The surface this binder covers is largely helical, with hydrophobic side chains lying among charged and polar ones and loop residues at its margins. It belongs to a peptidase M41 domain-containing protein from Chryseobacterium, and the binder is a nanobody. All structures and binding outcomes described here are computed predictions, not measurements.

The target sequence is: MTFIEKNIDEIRKIFFHELGHFIAYKFSSKDIEGFKIGEIKITKCPPCKNGFGGHITPILPADFDNKSRLSPERLAHSFTNNYFGCIFQILLTDSEQHLELCMQDYGQLDQRKVNDNLMSYQLISKTYDIADHFYGLCDNLRKENFDTLKNLDLEKLLSDTNEEISVNIDYLEKDSHSFIDSFHEIYHKQLKVLTEIISLKR

The starting nanobody is: QVQLQESGGGLVQAGGSLRLSCAASGSLSEFFSVGWYRQAPGKQRELVAVIMARSSVYADSVKGRFTISRDNAKNTVYLQMDSLRPEDTAVYYCNALDLSNAGSEYWGQGTQVTVSS

This is the structural model for those sequences.
């Protein structure tokens, strides 16, 4: 058995988490000039929880960095990315776990980024409103069919080395394209609502 | 296809109260969000309040005076409007968003609220 086959349950879980980030970045890259999707990697990390960590490295435009104030729409893209890792992990593994618990576990770094933006943009009073938006989104999406993503051929997409497991982005984009196109209306309608929540004064 | 029907609008004196209702032909518990928008003559439609699974969000201009609530058994969302002002005069629209069917958005026909000084 290959290393991937021996560890497939945890690798799938982490891959689906990073796939969630990839999906959010795909839509951000369509809407935000200069935004690009980099690499997805799963790191063999004995000290990490369950022995693995994942990350995705986007290329951000200069006006999307920490020194530039994000518009409410761009901030909505950022919150969406932070939650989509756990959302798609839950959806694609058919987990009954509440999204909040995933954000305290697999999504700890994502939750930290949410908290940093809540503070930096003076949105602490909207903490529950923003979280509840994504809790409701996750519950709504449980009704959708995700077989296209659940059935991705991981042996085709993943390359194992001694130090890390790399994702073939070209194959991922090709194999996920139809789902991403079908998700377009859902993504932008939820983004519009979130943008309104961010824009309302308390 | 879901139908939304607003009711409860009318003429009221400043300082008075009205309760708007939005009845849905389908299950409100299946919607991602249900909310109220309003449009005054010559102005753009603006968000008044939205209710989600656990929380409600209000425009600053109505916070503390308006309350959105939901009765899932009756498939109805309410907007309780207290301490009404002439500036609240508008057509009030119910909006519902269902994200489970490739994203569907529904609007009611609107109900007029007129607040006299």
């Amino acid at each position: 058995m290959t290393f991937i086959e021996k560890n497939i349950d945890e690798i799938r879980k982490i891959f689906f988490h990073e796939l969630g980030h990839f999906i959010a970045y795909k839509f951000s890259s369509k809407d935000i000039e200069g935004f690009k999707i980099g690499e997805i990697k799963i790191t063999k990390c004995p000290p990490c929880k369950n022995g693995f960590g994942g990350h995705i490295t986007p290329i951000l435009p200069a006006d999307f960095d920490n020194k530039s104030r994000l518009s409410p729409e761009r901030l909505a893209h950022s919150f969406t990315n932070n939650y989509f890792g756990c959302i798609f992990q839950i959806l694609l593994t058919d987990s009954e776990q509440h999204l909040e618990l995933c954000m305290q576990d697999y999504g700890q770094l994502d939750q930290r980024k949410v908290n940093d933006n809540l503070m930096s943009y003076q949105l602490i009073s909207k903490t529950y409103d923003i979280a509840d938006h994504f809790y409701g989104l996750c519950d709504n999406l449980r009704k959708e069919n995700f077989d296209t993503l659940k059935n991705l051929d991981l042996e085709k997409l993943l390359s194992d080395t001694n130090e890390e497991i790399s994702v073939n982005i070209d194959y991922l984009e090709k194999d996920s394209h139809s789902f991403i196109d079908s998700f377009h209306e859902i993504y932008h309608k939820q983004l519009k609502v979130l943008t309104e929540i961010i824009s309302l004064k308390r | 296809q879901v139908q939304l029907q607003e009711s409860g609008g009318g003429l009221v004196q400043a300082g008075g109260s009205l309760r708007l209702s939005c009845a849905a032909s389908g299950s409100l518990s299946e919607f991602f969000s249900v909310g109220w928008y309003r449009q005054a003559p010559g102005k753009q439609r603006e968000l008044v309040a939205v209710i989600m699974a656990r929380s409600s969000v209000y425009a600053d201009s109505v916070k503390g005076r308006f309350t959105i609530s939901r009765d899932n058994a009756k498939n109805t969302v309410y907007l309780q409007m207290d301490s009404l002002r002439p500036e609240d005069t508008a057509v009030y629209y119910c909006n519902a968003l269902d994200l489970s069917n490739a994203g569907s958005e529904y609007w009611g026909q609107g109900t007029q609220v007129t607040v006299s000084s």

Numbering is sequential along each chain and follows no antibody scheme. At the start, binder Phe32 in CDR1 rests against target His133, Gly136, Leu137 and Val193. In CDR2, Arg54 and Ser55 hydrogen-bond to target Asp132, while CDR3 runs past target Asn140, Glu144, Ile186 and Lys189. Each variant is built on the best design so far, the incumbent, and compared with it.

The first variant is p.Phe31Leu/p.Leu99Thr. Binder Phe31 only grazes target Asn140, whereas Leu99 makes a backbone hydrogen bond to that residue and lies against target Ile186 and Gln190. Predicted affinity decreases sharply. No reliable pose emerges, so the cause is uncertain, though a small, polar threonine may fill leucine's space poorly.

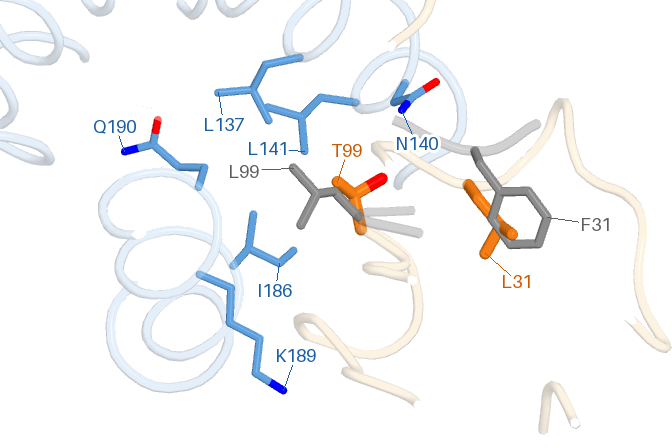
Replacements p.Phe31Leu/p.Leu99Thr near target Asn140, Ile186 and Gln190, with old side chains gray, new ones orange and target residues blue. Throughout, dashed lines are the polar contacts of just the one model drawn; the discussion ignores those that don't recur across predictions.

In p.Ser100His, the replaced CDR3 serine has a backbone hydrogen bond to target Asn140 and leans on target Lys143. The change is predicted to be harmful. The complex cannot be modelled with confidence; one possibility is that an imidazole ring needs more room than this site offers.

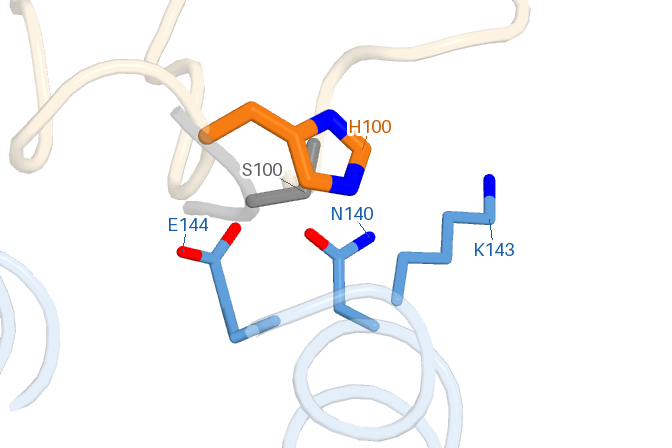
Replacement p.Ser100His beside target Asn140, Lys143 and Glu144.

The variant p.Ser56Leu/p.Leu99Ile alters a CDR2 serine that brushes target Asp129, along with the leucine lying on target Ile186 and Gln190. The result is a predicted loss, without a dependable pose. Isoleucine is as hydrophobic as leucine but branches nearer the backbone, so shape may matter at position 99, although Leu56 could also be responsible.

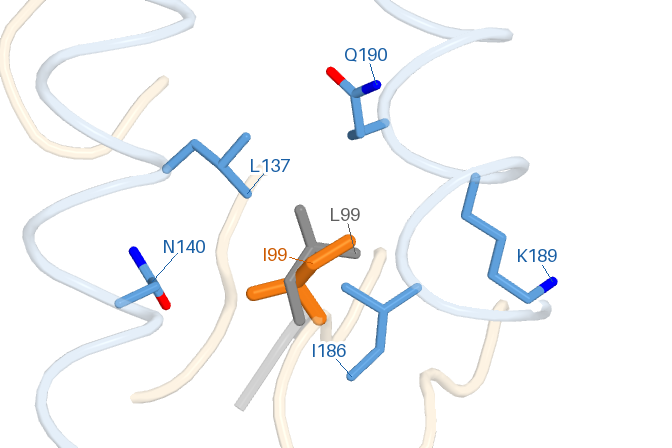
Replacement p.Leu99Ile among target Leu137, Asn140, Ile186 and Gln190.

The same isoleucine has a different partner in p.Asp98Ser/p.Leu99Ile. Binder Asp98 has only a glancing contact with target Asn140, to which Leu99 hydrogen-bonds. The pair is predicted to weaken binding greatly, and its placement is unresolved. Two losses sharing Ile99 cast suspicion on that replacement without isolating it.

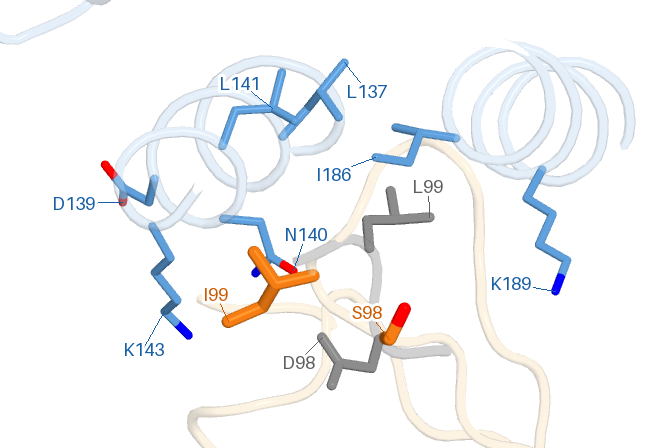
Variant p.Asp98Ser/p.Leu99Ile laid onto the earlier design's pose, near target Asn140, Lys143 and Ile186.

With p.Leu99Asn/p.Gly103Ala, the leucine against target Ile186 and Gln190 turns polar, and a glycine with a backbone hydrogen bond to target Lys189 acquires a methyl group. A large predicted loss follows, so the starting design remains the incumbent. There is no trustworthy pose, but an amide would plausibly be a poor substitute for leucine's nonpolar packing.

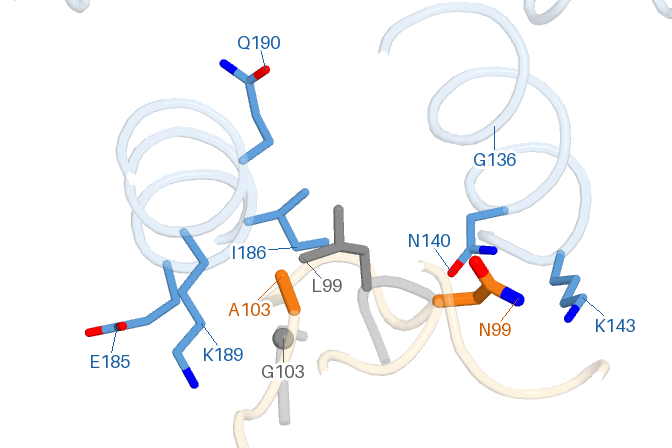
Variant p.Leu99Asn/p.Gly103Ala superimposed on the earlier design's pose, with target Asn140, Glu185, Ile186 and Lys189.

The variant p.Asp98Ser/p.Ala102Gly changes two lightly engaged CDR3 residues: Asp98 skims target Asn140, and Ala102 skims target Glu144, Glu185 and Ile186. Predicted affinity increases, and both replacements enter the incumbent. Ser98 has no persistent contact, while Gly102 brushes the same residues as alanine, plus target Ser182. Binder Leu99 and Ser100 lose their backbone hydrogen bonds to target Asn140, and Leu99 leaves target Gln190, so the contacts do not explain the gain. Ser98's presence here does suggest that Ile99 drove their earlier joint loss.

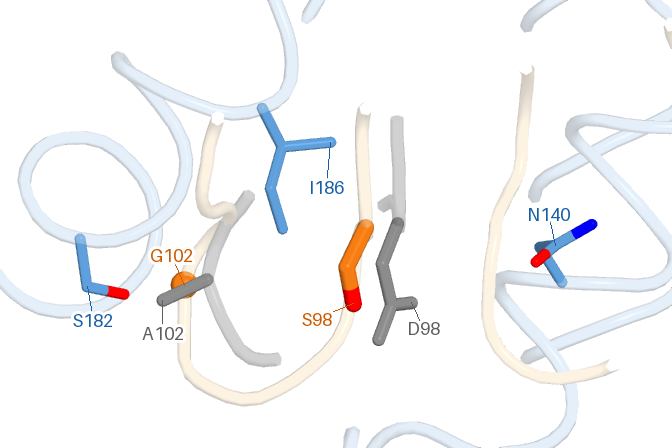
Replacements p.Asp98Ser/p.Ala102Gly with target Asn140, Ser182 and Ile186.

Next comes p.Glu30Asn/p.Gly103Ala. Binder Glu30, initially salt-bridged to target Lys143, now only grazes it and target Asn140; Gly103 is similarly loose beside target Ile186 and Lys189. The pair is predicted to be helpful and is carried forward. Asn30 stays marginal, but Ala103 settles against target Glu185, Ile186 and Lys189. The added methyl is a plausible source of the gain, though neither replacement is tested alone. The earlier loss involving Ala103 probably reflects its partner, Asn99.

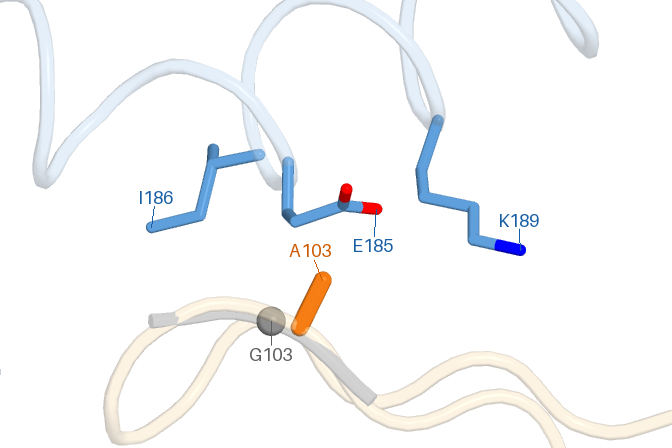
Replacement p.Gly103Ala beside target Glu185, Ile186 and Lys189.

In CDR2, p.Arg54Pro/p.Ser55Thr replaces two residues with backbone hydrogen bonds to target Asp132. Ser55 also bonds to it through its hydroxyl and nestles against both it and target Tyr128. Predicted affinity decreases steeply. Pro54 makes no lasting contact, and Thr55 merely rests on Asp132. Binder Asn30 gains a hydrogen bond to target Lys143, while Phe32 loses target Val193. Proline lacks a backbone NH and threonine adds bulk, so either could disrupt bonding to the carboxylate.

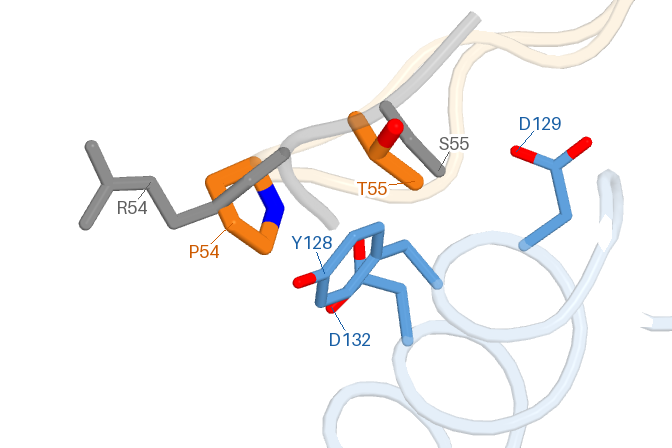
Replacements p.Arg54Pro/p.Ser55Thr near target Tyr128, Asp129 and Asp132.

The variant p.Phe32Thr/p.Leu97Trp removes one aromatic side chain and introduces another. Binder Phe32 covers target His133, Gly136, Leu137, Asn140 and Val193, and Leu97 lies along target Lys189. The combination is predicted to be very harmful and yields no convincing pose. Threonine may leave the patch uncovered, tryptophan may crowd its neighbours, or both.

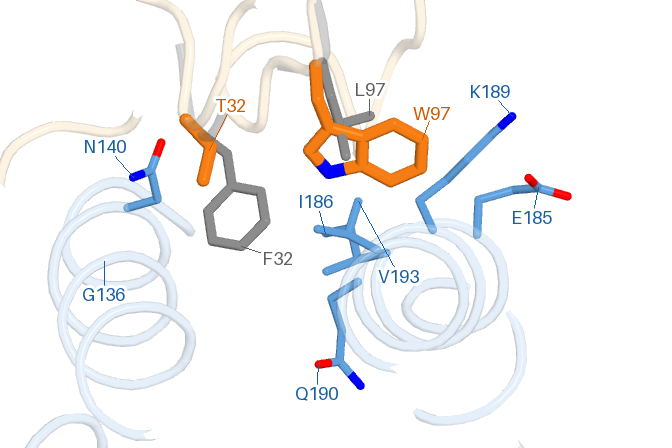
Variant p.Phe32Thr/p.Leu97Trp laid onto the earlier design's pose, with target Gly136, Asn140, Lys189 and Val193.

The single replacement p.Phe32Met exchanges that same ring, which spans target His133 to Asn140 and reaches Val193, for a flexible hydrophobic chain. It brings a large predicted loss, and the binder cannot be placed reliably. Hydrophobicity alone appears insufficient here: the patch probably suits a broad, rigid ring, which can lie close to a helix where glycine leaves room.

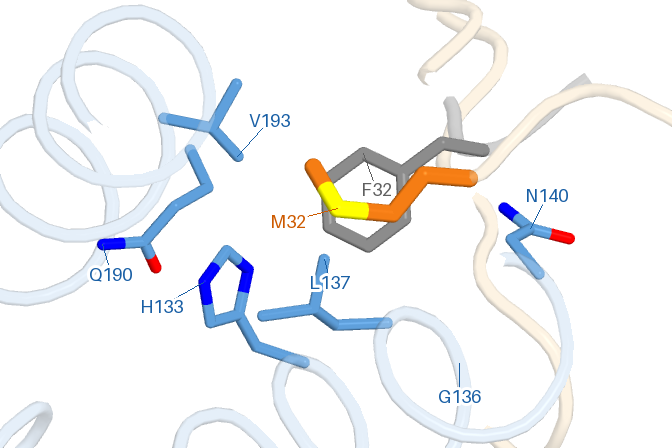
Replacement p.Phe32Met among target His133, Gly136, Leu137 and Val193.

In p.Ser33Glu/p.Ser56Asn, the first serine has no regular target partner and the second just reaches target Asp129. The variant is predicted to weaken binding substantially. Glu33 sits near target Glu196, Asn56 makes no stable contact, and binder Val57 loses its packing against Asp129. Repulsion between the glutamates is a likely contributor, since charges interact even without touching.

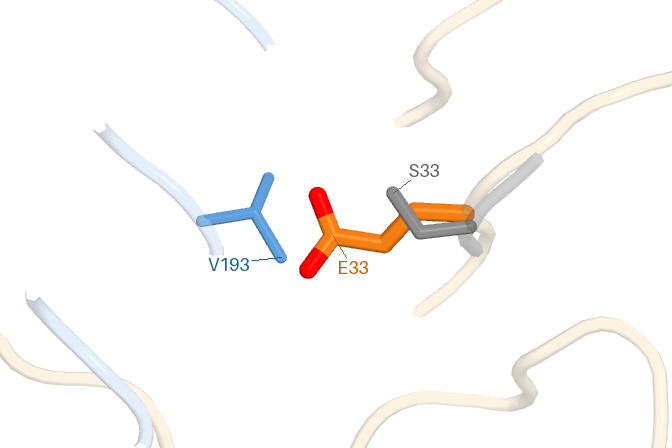
Replacement p.Ser33Glu with target Val193.

The variant p.Met52Leu changes a CDR2 methionine that rests on target His133. It is predicted to strengthen binding and becomes the incumbent. Leu52 keeps that contact. Elsewhere, binder Ser100 gains hydrogen bonds to the backbone and side chain of target Asn140, while Phe32 ceases to pack there. The less flexible leucine may seat the nanobody slightly differently, as the local contact alone does not account for the gain.

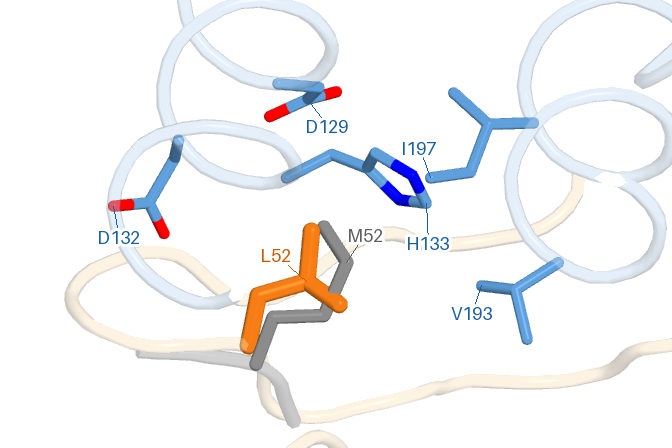
Replacement p.Met52Leu near target Asp132, His133, Val193 and Ile197.

With p.Ser55Asp, a carboxylate replaces the hydroxyl of the serine that bonds to target Asp132 and lies against target Tyr128. Predicted affinity decreases. Asp55 keeps only the backbone hydrogen bond; binder Leu99 loses target Gln190, and Phe32 regains target Asn140. The likely reason is that a charged aspartate side chain cannot donate a hydrogen bond and faces another acid.

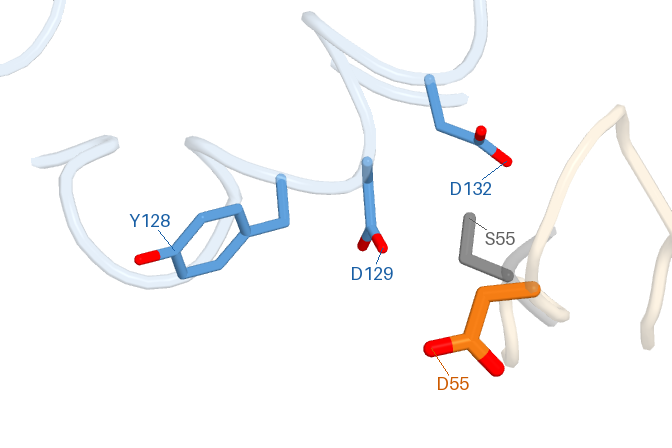
Replacement p.Ser55Asp beside target Tyr128, Asp129 and Asp132.

The variant p.Val34Leu/p.Ser100Thr alters a CDR1 valine with no consistent target contact and the serine that bonds to target Asn140 and leans on Lys143. It is predicted to be harmless but no better, so the incumbent stays. Leu34 remains unengaged, and Thr100 only brushes target Glu144. Binder Leu99 loses its hold on Asn140, and Phe32 trades target Val193 for Asn140. New packing of binder Ala103 on target Lys189 and a salt bridge from binder Glu105 to target Lys192 may compensate.

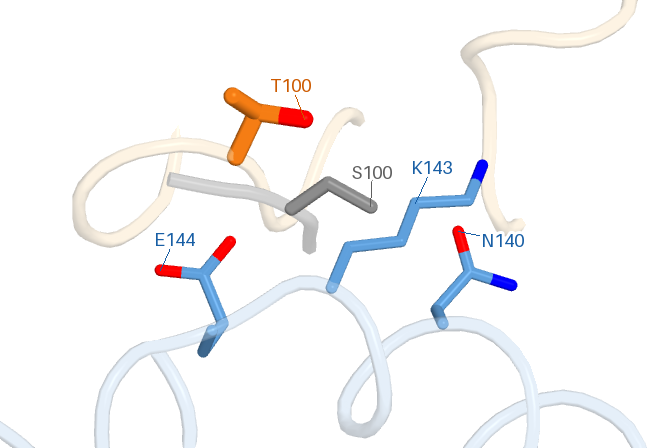
Replacement p.Ser100Thr with target Asn140, Lys143 and Glu144.

Two histidines arrive in p.Phe31His/p.Ser55His, replacing the ring that grazes target Asn140 and the serine at target Tyr128 and Asp132. The predicted loss is large. His31 remains peripheral. His55 hydrogen-bonds to target Asp129 and touches both aspartates, but lacks serine's bonds to Asp132. Binder Leu99 also loses target Asn140 and Gln190, although Ala103 gains target Lys189. As with threonine and aspartate, the larger residue seems unable to reproduce serine's fit, though His31 may share responsibility.

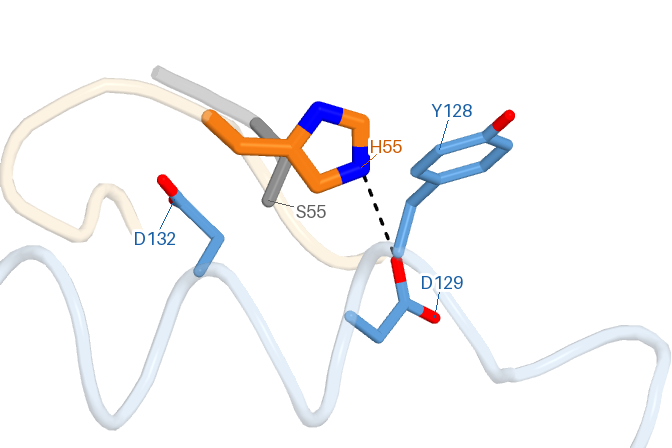
Replacement p.Ser55His near target Tyr128, Asp129 and Asp132.

The replacement p.Leu28Ile concerns a CDR1 leucine that makes no sustained contact with the target. Predicted affinity is essentially unchanged, and the incumbent is kept. Ile28 is equally uninvolved, which probably explains why its branching matters so little.

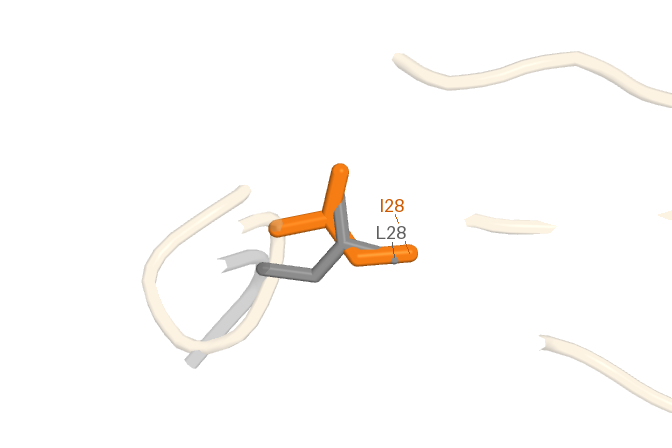
Replacement p.Leu28Ile, with no target residue near enough to draw.

The variant p.Ser55His/p.Leu99Asn changes the serine bonded to target Asp132 and the leucine that now lies against target Asn140, Ile186 and Gln190. It is predicted to be strongly harmful, and no credible pose results. Both replacements have appeared in earlier losses, and together they may loosen CDR2 and CDR3 at once.

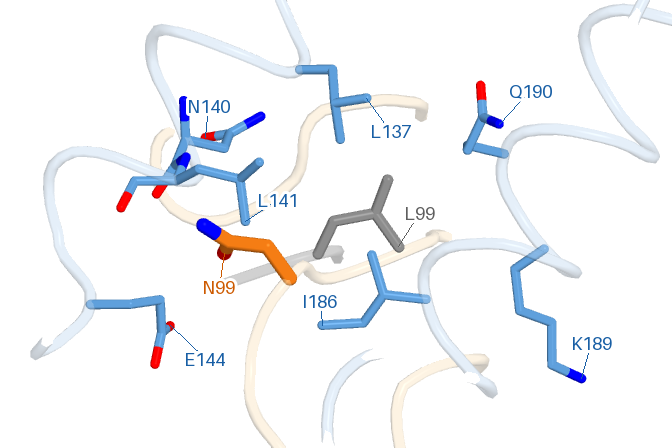
Replacement p.Leu99Asn among target Leu137, Asn140, Ile186 and Gln190.

In p.Phe32Thr/p.Ser98Thr, threonines replace the ring covering target His133, Gly136, Leu137 and Val193 and a serine that skims target Asn140. Predicted affinity decreases greatly, leaving the pose uncertain. Removal of the ring is the likelier cause, given the result with methionine alone, but Thr98 cannot be excluded.

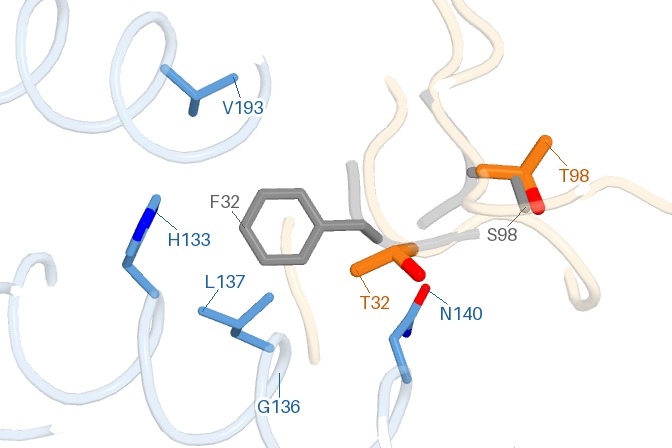
Variant p.Phe32Thr/p.Ser98Thr overlaid on the earlier design's pose, with target His133, Gly136, Leu137 and Val193.

The best design overall carries p.Glu30Asn/p.Met52Leu/p.Asp98Ser/p.Ala102Gly/p.Gly103Ala. It shows a large predicted gain over the start, and its interface is modelled with confidence.

Its sequence is: QVQLQESGGGLVQAGGSLRLSCAASGSLSNFFSVGWYRQAPGKQRELVAVILARSSVYADSVKGRFTISRDNAKNTVYLQMDSLRPEDTAVYYCNALSLSNGASEYWGQGTQVTVSS

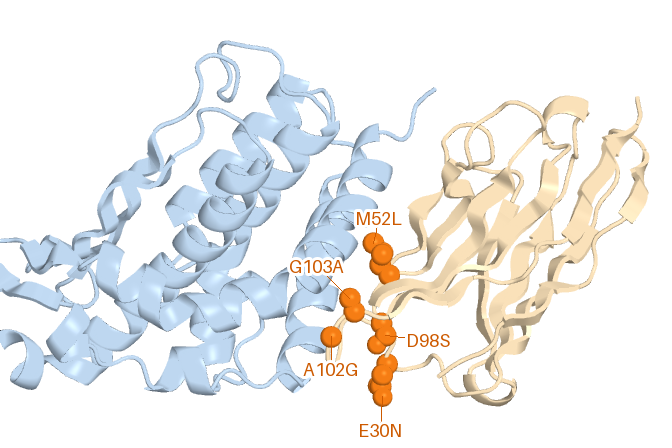
The whole final complex, with the target pale blue, the binder pale orange and side chains that differ from the start as orange spheres.

Against this target, the predictions favor keeping three binder anchors. Position 32 suits phenylalanine, whose ring covers target His133, Gly136, Leu137 and Val193. Position 55 suits serine, a small hydroxyl donor that joins the backbone of binder Ala53 and Arg54 in bonding to target Asp132. Position 99 appears to need leucine against target Asn140, Ile186 and Gln190: every variant replacing it brings a predicted loss, although each also carries another change.

Around these anchors, the predictions favor modest side chains: leucine at 52 against target His133, serine or perhaps threonine at 100, and glycine and alanine at 102 and 103, each adopted alongside another replacement. In the final model, Gly102 makes a backbone hydrogen bond to target Glu144, Ala103 rests on target Glu185 and Ile186, and binder Glu105 pairs with target Lys189. Framework Tyr37, Leu47 and Asp60 meet target Glu196, Leu200 and Lys201 respectively, but no variant tests their importance.

The predictions argue against trading the ring at 32 for a smaller or flexible side chain, enlarging position 55, or placing histidine at 100. They also disfavor an acid facing target Asp132 and, less certainly, an acid near target Glu196 or proline at binder position 54.